User: A tryptophan, the only one in the chain, sits in the binding site of this target, a putative MarR family transcriptional regulator from Microbacterium. What surrounds it, and how does the starting minibinder fit?

Target: MDFLHALVRLETTLWSRVEHGLAERGALGLGSLLALRILSRREGAGRVLDVSEELSITVGAASKVVDRLVRGGLVVRRPHPTDGRSSLVSLTPAGDDALTVAGRIAEEQVAAFVGADGLAAIPQLRRLQHLVDGGAAVPA

Starting binder: DDWAVLIRAYAFLKTFRFLDPDEIDDDEARELYRIFREVMRELGDDSFEDADEAPTADDIEDMYDILLELL

Computed backbone of the complex, before any changes:
Amino acid sequence: MDFLHALVRLETTLWSRVEHGLAERGALGLGSLLALRILSRREGAGRVLDVSEELSITVGAASKVVDRLVRGGLVVRRPHPTDGRSSLVSLTPAGDDALTVAGRIAEEQVAAFVGADGLAAIPQLRRLQHLVDGGAAVPA
Amino acid sequence: DDWAVLIRAYAFLKTFRFLDPDEIDDDEARELYRIFREVMRELGDDSFEDADEAPTADDIEDMYDILLELL
């Protein structure tokens, strides 16, 4: 319990700190920033499902995030060329600019909060994630 | 019980992060309130009534703040 609680507390505190830093500078919110980053890496082939899966949120929530980005002029939806039930989502030039600005602010906030030693812990965090994904069940 | 509280509180917080409070529809608001009530019941607080009316955006923000303090 102590480990899981500490991890949740750290993650929740860090999210709030970064979100406030973005808001203070009038930048994109952290959830929208993460969604834009996912779509940008897909280079015009992004979908709502990609946002849903990578952020581990429902398709409905991911759809609302994307709709908000469309209303803000940061992405556009286009019909999928071979699957009429889905759309492709790509960044506009304003979306590219917003991603760059908000990404720099978020990186600054994380670095300020955890310091260089905290950033150097990323490989250990990934190692712990792999251990959890390895499916170690709690012994009976 | 501590695991159930932690997981449910975290689910509430995670959902709130990606939705603008003004964009939360009535069904989503009711689901967030249901989760909140379950957390509070696990902590021994049964004072939150079952209601058909959807919480307001302000109510949801208050519930978020309560859950954040509990963590």

Expert: Every structure and outcome here is a model's prediction, untested by experiment. The target's Trp15 shares a helix with Val8 and Glu11, while Lys64, Arg68 and Arg71 form a positive patch beyond a loop containing Ser56 and Thr58. The binder's first helix runs past Glu11 and Trp15, and the loop after it meets the positive patch. This design is the template until a mutant outranks it.

User: What does Leu19His do in that binder loop?

Expert: Predicted binding is unchanged, so the template stays. Leu19 rests against the target's Ala61 and Lys64, whereas histidine only grazes Lys64 and Arg68. The leucine's packing appears dispensable.

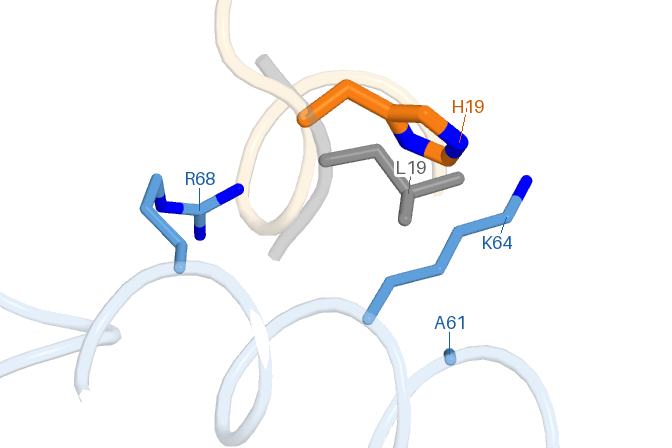
Leu19His near the target's Ala61, Lys64 and Arg68, with the old side chain gray, the new one orange and target residues blue. The close-ups each come from a single predicted structure, whose polar contacts are dashed; the text counts only contacts that most of the models share.

User: What about Arg17Glu with Glu23Trp?

Expert: This mutant ranks worse and has no reliable pose. In the template, Arg17 forms a salt bridge with the target's Glu11 and lies against Trp15, while the binder's Glu23 pairs with Arg68 and Arg71. Reversing one charge and removing the other plausibly spoils both pairings, though their separate costs are unknown.

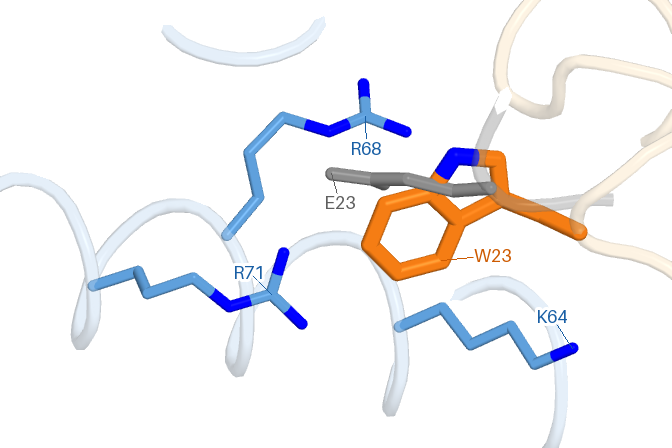
Glu23Trp with the target's Lys64, Arg68 and Arg71.

User: And Arg17Pro with Glu28Lys?

Expert: The pair is predicted to diminish binding, and the model cannot place the binder with confidence. Proline gives up the salt bridge to the target's Glu11 and tends to disrupt helices. In the binder's second helix, lysine replaces a glutamate that pairs with the target's Lys64, which could turn attraction into repulsion. Either edit might be responsible.

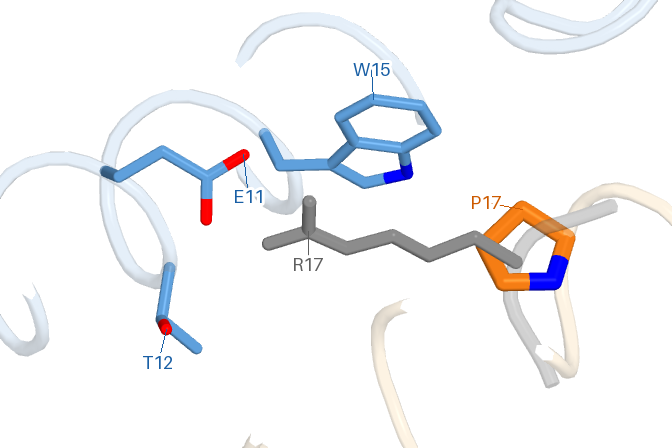
Arg17Pro with the target's Glu11, Thr12 and Trp15.

User: How does Leu19Ile fare alongside Leu71Phe?

Expert: It ranks about level with the template and is not kept. Isoleucine loses the packing on the target's Ala61 and Lys64 and just brushes Arg68. At the binder's C-terminus, Phe71 leans on the target's Val8, and its backbone hydrogen bond goes to Arg9 instead of His5. The binder's Leu6 meanwhile loses Val8, so this looks like an even trade of contacts.

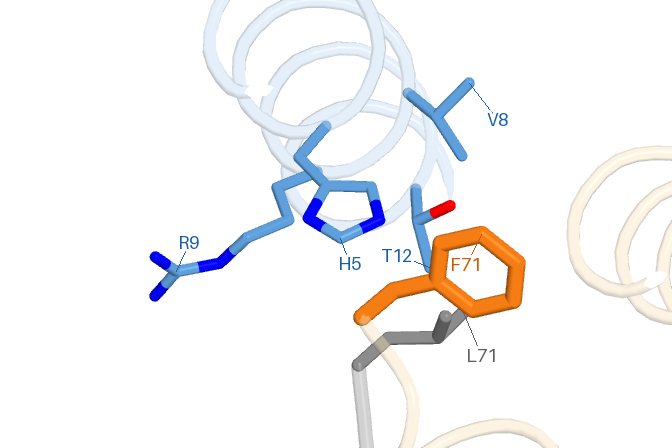
Leu71Phe with the target's His5, Val8, Arg9 and Thr12.

User: What happens with Tyr10Asp and Glu23Gln?

Expert: Predicted binding is reduced, and no trustworthy pose emerges. The binder's Tyr10 packs against the target's Val8 and Glu11 and hydrogen-bonds to the latter, so aspartate would bring a negative charge near another. Glutamine at position 23 keeps glutamate's shape but cannot form salt bridges with the target's arginines. Both are plausible causes.

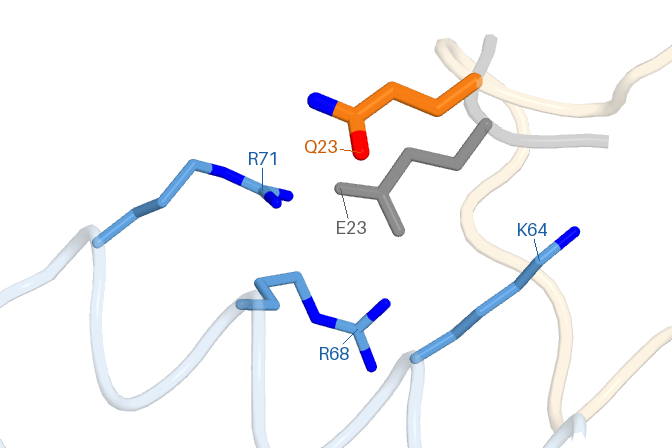
Glu23Gln, laid onto the template's pose, with the target's Lys64, Arg68 and Arg71.

User: What comes of Ala11Glu with Glu28Ile?

Expert: This mutant ranks better and becomes the template. The binder's Ala11 has no steady contact, but glutamate reaches the target's Thr58. Ile28 gives up the salt bridge to Lys64, still packs against it and adds Gly60. A nonpolar side chain may suit the surface that glycine leaves open.

Elsewhere, the binder's Thr15 gains a hydrogen bond to the backbone of the target's Thr58, Arg17 gains one to Thr12, and Phe18 reaches Leu34, although Leu6 loses Val8. The binder seems to settle differently, and neither edit can take the credit alone.

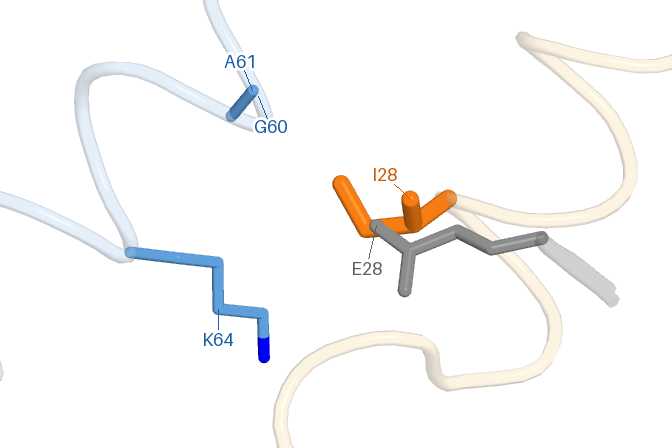
Glu28Ile with the target's Gly60, Ala61 and Lys64.

User: How about Arg17His with Glu23Asp?

Expert: The mutant is inferior by the score. Histidine stays against the target's Trp15 but loses arginine's salt bridge to Glu11 and hydrogen bond to Thr12. The shorter Asp23 still pairs with the target's Arg68 but no longer with Arg71. The binder's Tyr10 also loses its hydrogen bond to the target's Glu11, so several lost polar links could contribute.

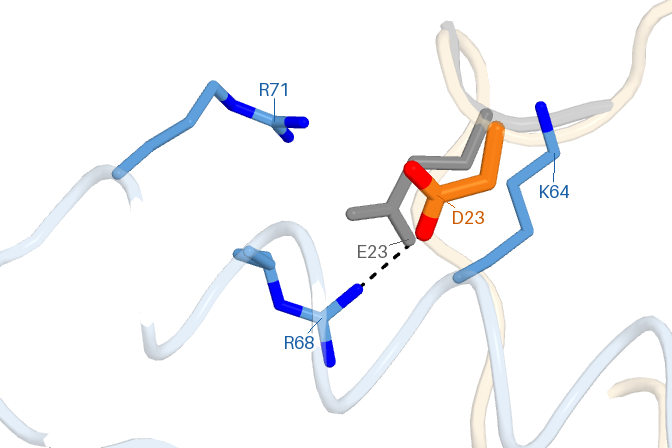
Glu23Asp with the target's Lys64, Arg68 and Arg71.

User: What if Tyr10Thr, Lys14Arg and Leu70Ala come together?

Expert: They are predicted to boost binding, and all three enter the template. Thr10 gives up the tyrosine's packing and only skims the target's Glu11 and Ser56. Arg14 keeps lysine's hydrogen bond to the backbone of the target's Leu55 and adds a salt bridge to Glu11. Binder position 70 has no steady target contact either way. Arginine's broad charged tip can serve two partners, and the smaller threonine may leave it room, but that is an inference from a combined change.

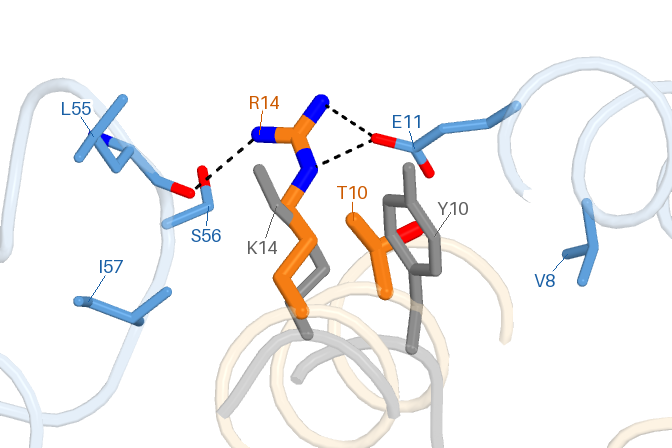
Lys14Arg and Tyr10Thr with the target's Val8, Glu11, Leu55, Ser56 and Ile57.

User: And Ile7Tyr, Leu19Thr and Glu31Tyr?

Expert: That mutant ranks far worse, with no dependable pose. In the template, Ile7 touches the target's Val132, Leu19 touches Ala61 and Lys64, and Glu31 touches Thr58. The bulky tyrosines may crowd the interface. Since other replacements for Leu19 are tolerated, losing its packing seems an unlikely explanation on its own.

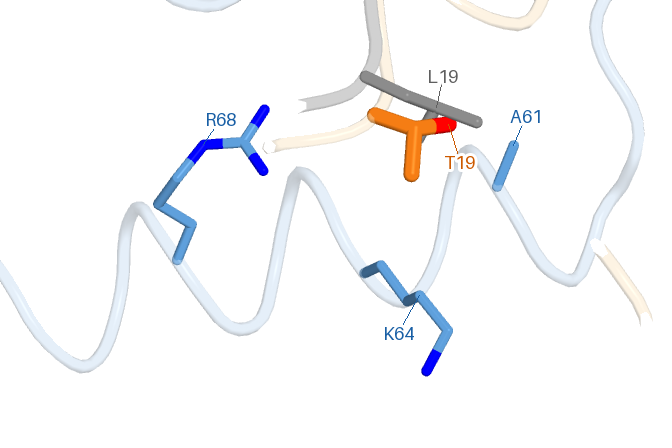
Leu19Thr with the target's Ala61, Lys64 and Arg68.

User: What do Thr15Ser and Asp20Glu do?

Expert: Predicted binding is improved, making this the new template. Serine keeps the hydroxyl group and the hydrogen bond to the backbone of the target's Thr58, while shedding threonine's contact with Ala61. In the binder's loop, Glu20 still lies against the target's Arg68 but lacks aspartate's salt bridge. These contacts do not explain the gain.

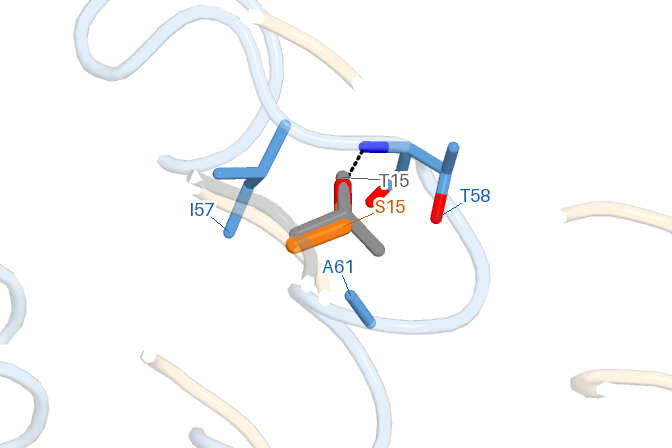
Thr15Ser with the target's Ile57, Thr58 and Ala61.

User: How does Asp2Glu with Glu23Asp compare?

Expert: It ranks worse. Near the binder's N-terminus, either acid at position 2 hardly meets the target's Met1. Asp23 again loses the salt bridge to the target's Arg71 and the packing against Arg68, which makes it the likelier cause.

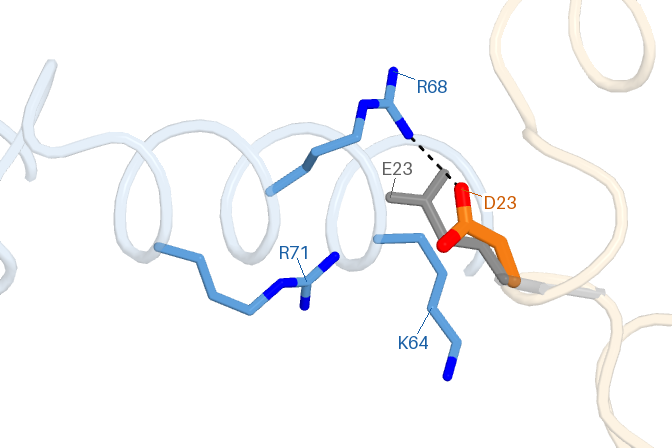
Glu23Asp with the target's Lys64, Arg68 and Arg71.

User: And Glu23Asp by itself?

Expert: Alone, it is also predicted to diminish binding. Aspartate keeps the contact with the target's Lys64 and the salt bridge to Arg68, but loses Arg71 and the packing along Arg68. The charge is the same, so glutamate's extra methylene probably supplies the reach to engage both arginines. This edit could also account for the decline seen alongside Arg17His.

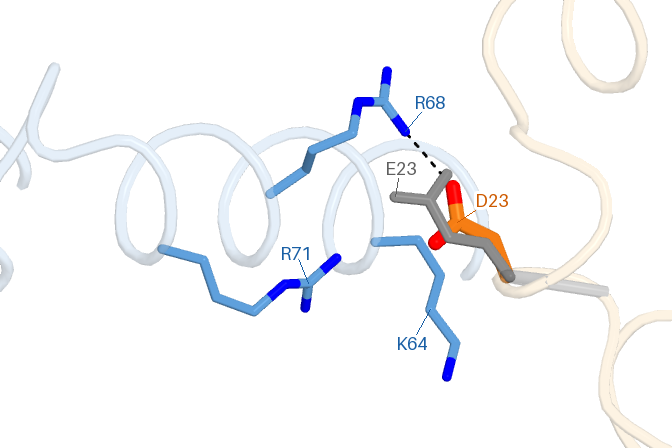
Glu23Asp with the target's Lys64, Arg68 and Arg71.

User: What does Leu6Ile change?

Expert: The ranking hardly moves, and the template keeps leucine. Both side chains sit against the target's Leu4 from the binder's first helix, so this nonpolar contact seems indifferent to where the side chain branches.

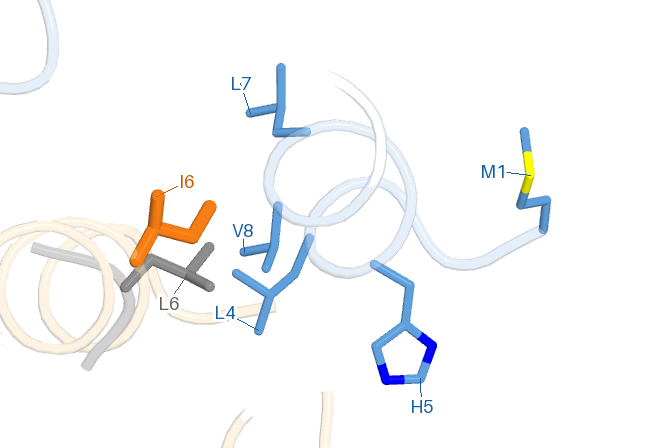
Leu6Ile with the target's Met1, Leu4, His5, Leu7 and Val8.

User: What about Arg17Gln with Glu69Ser?

Expert: Predicted binding is essentially unchanged, and neither edit is carried forward. Glutamine still lies on the target's Trp15 and hydrogen-bonds to Glu11 in place of the salt bridge, though the bond to Thr12 goes. Position 69, in the binder's third helix, has no steady target contact before or after. A neutral donor seems enough at position 17, perhaps because the binder's Arg14 already pairs with that glutamate.

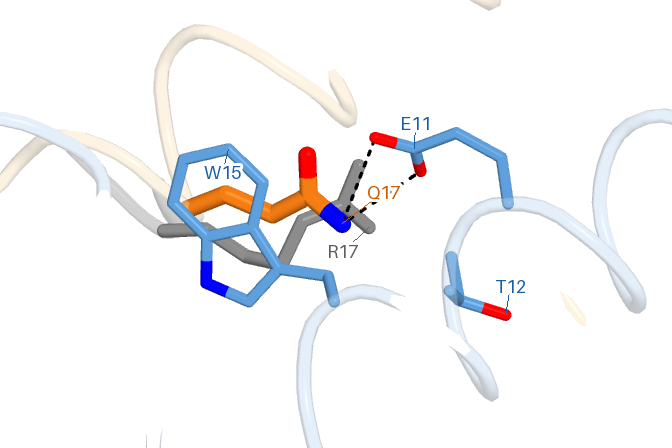
Arg17Gln with the target's Glu11, Thr12 and Trp15.

User: And Arg17Glu with Leu71Arg?

Expert: This pair ranks worse. Glu17 keeps the contact with the target's Trp15 but puts a negative charge beside Glu11. The binder's new Arg71 rests on the target's His5, where leucine rests on Val8, and the binder's Glu23 stops packing against Arg68. Given that glutamine is tolerated at position 17, repulsion is a reasonable suspect, though the terminal edit may contribute.

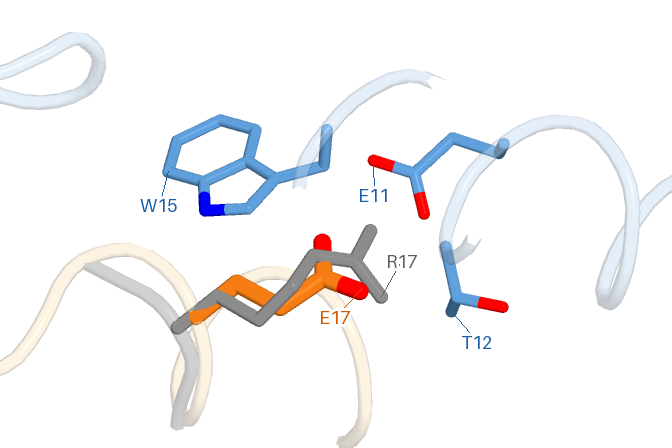
Arg17Glu with the target's Glu11, Thr12 and Trp15.

User: What is the effect of Phe18Ala?

Expert: The mutant is superior by the score and becomes the template. At the end of the binder's first helix, Phe18 packs among the target's Trp15, Gly31, Leu34, Leu55, Ile57 and Val65. Alanine loses all of that and keeps only the backbone hydrogen bond to Arg68. The gain belongs to this single edit, yet the contacts do not explain it. The ring may fit with some strain, but that is conjecture.

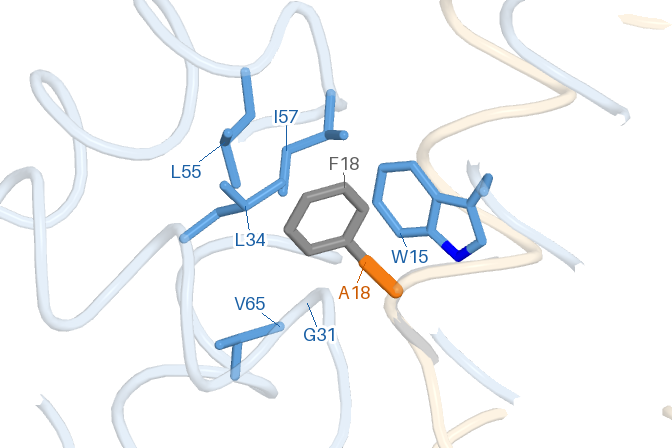
Phe18Ala with the target's Trp15, Gly31, Leu34, Leu55, Ile57 and Val65.

User: Which design is best overall?

Expert: That last mutant, which ranks far better than the start and has a confidently predicted interface. It carries Tyr10Thr, Ala11Glu, Lys14Arg, Thr15Ser, Phe18Ala, Asp20Glu, Glu28Ile and Leu70Ala.

Final binder: DDWAVLIRATEFLRSFRALEPDEIDDDIARELYRIFREVMRELGDDSFEDADEAPTADDIEDMYDILLEAL

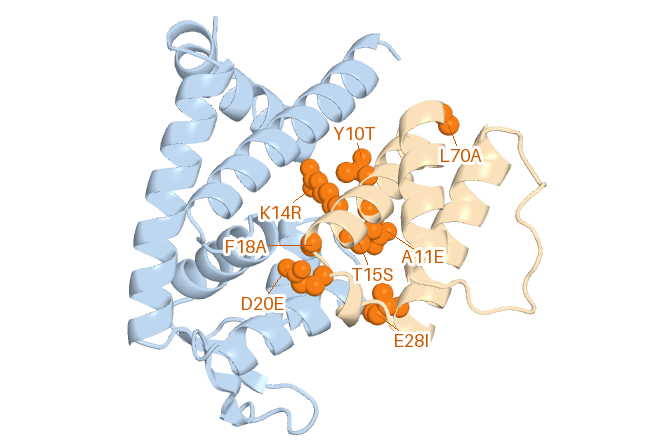
The whole final complex, with the target pale blue, the binder pale orange and side chains that differ from the start as orange spheres.

User: So what does this target want from a binder?

Expert: The predictions favor polar partners for its charged residues. At binder position 23, that means glutamate, long enough to span the target's Arg68 and Arg71, with Asp25 pairing with Lys64 nearby. Facing the target's Glu11, they favor arginine at position 14 and a long hydrogen-bond donor, arginine or glutamine, at position 17, lying against Trp15.

Around the target's Thr58, the best design uses serine at position 15 to bond to the backbone, glutamates at 11 and 31, and isoleucine at 28 against Gly60 and Lys64. The edits at 11, 14, 15 and 28 all arrive with others, so their individual worth is uncertain. Position 18 favors alanine over phenylalanine, despite the nonpolar surface there, while positions 6 and 19 tolerate some variation.

The clearest thing to avoid is shortening Glu23. On evidence from combined edits, the predictions also disfavor removing its charge, placing acids at 10 or 17 near the target's Glu11, pairing proline at 17 with lysine at 28, and introducing tyrosines at 7 and 31.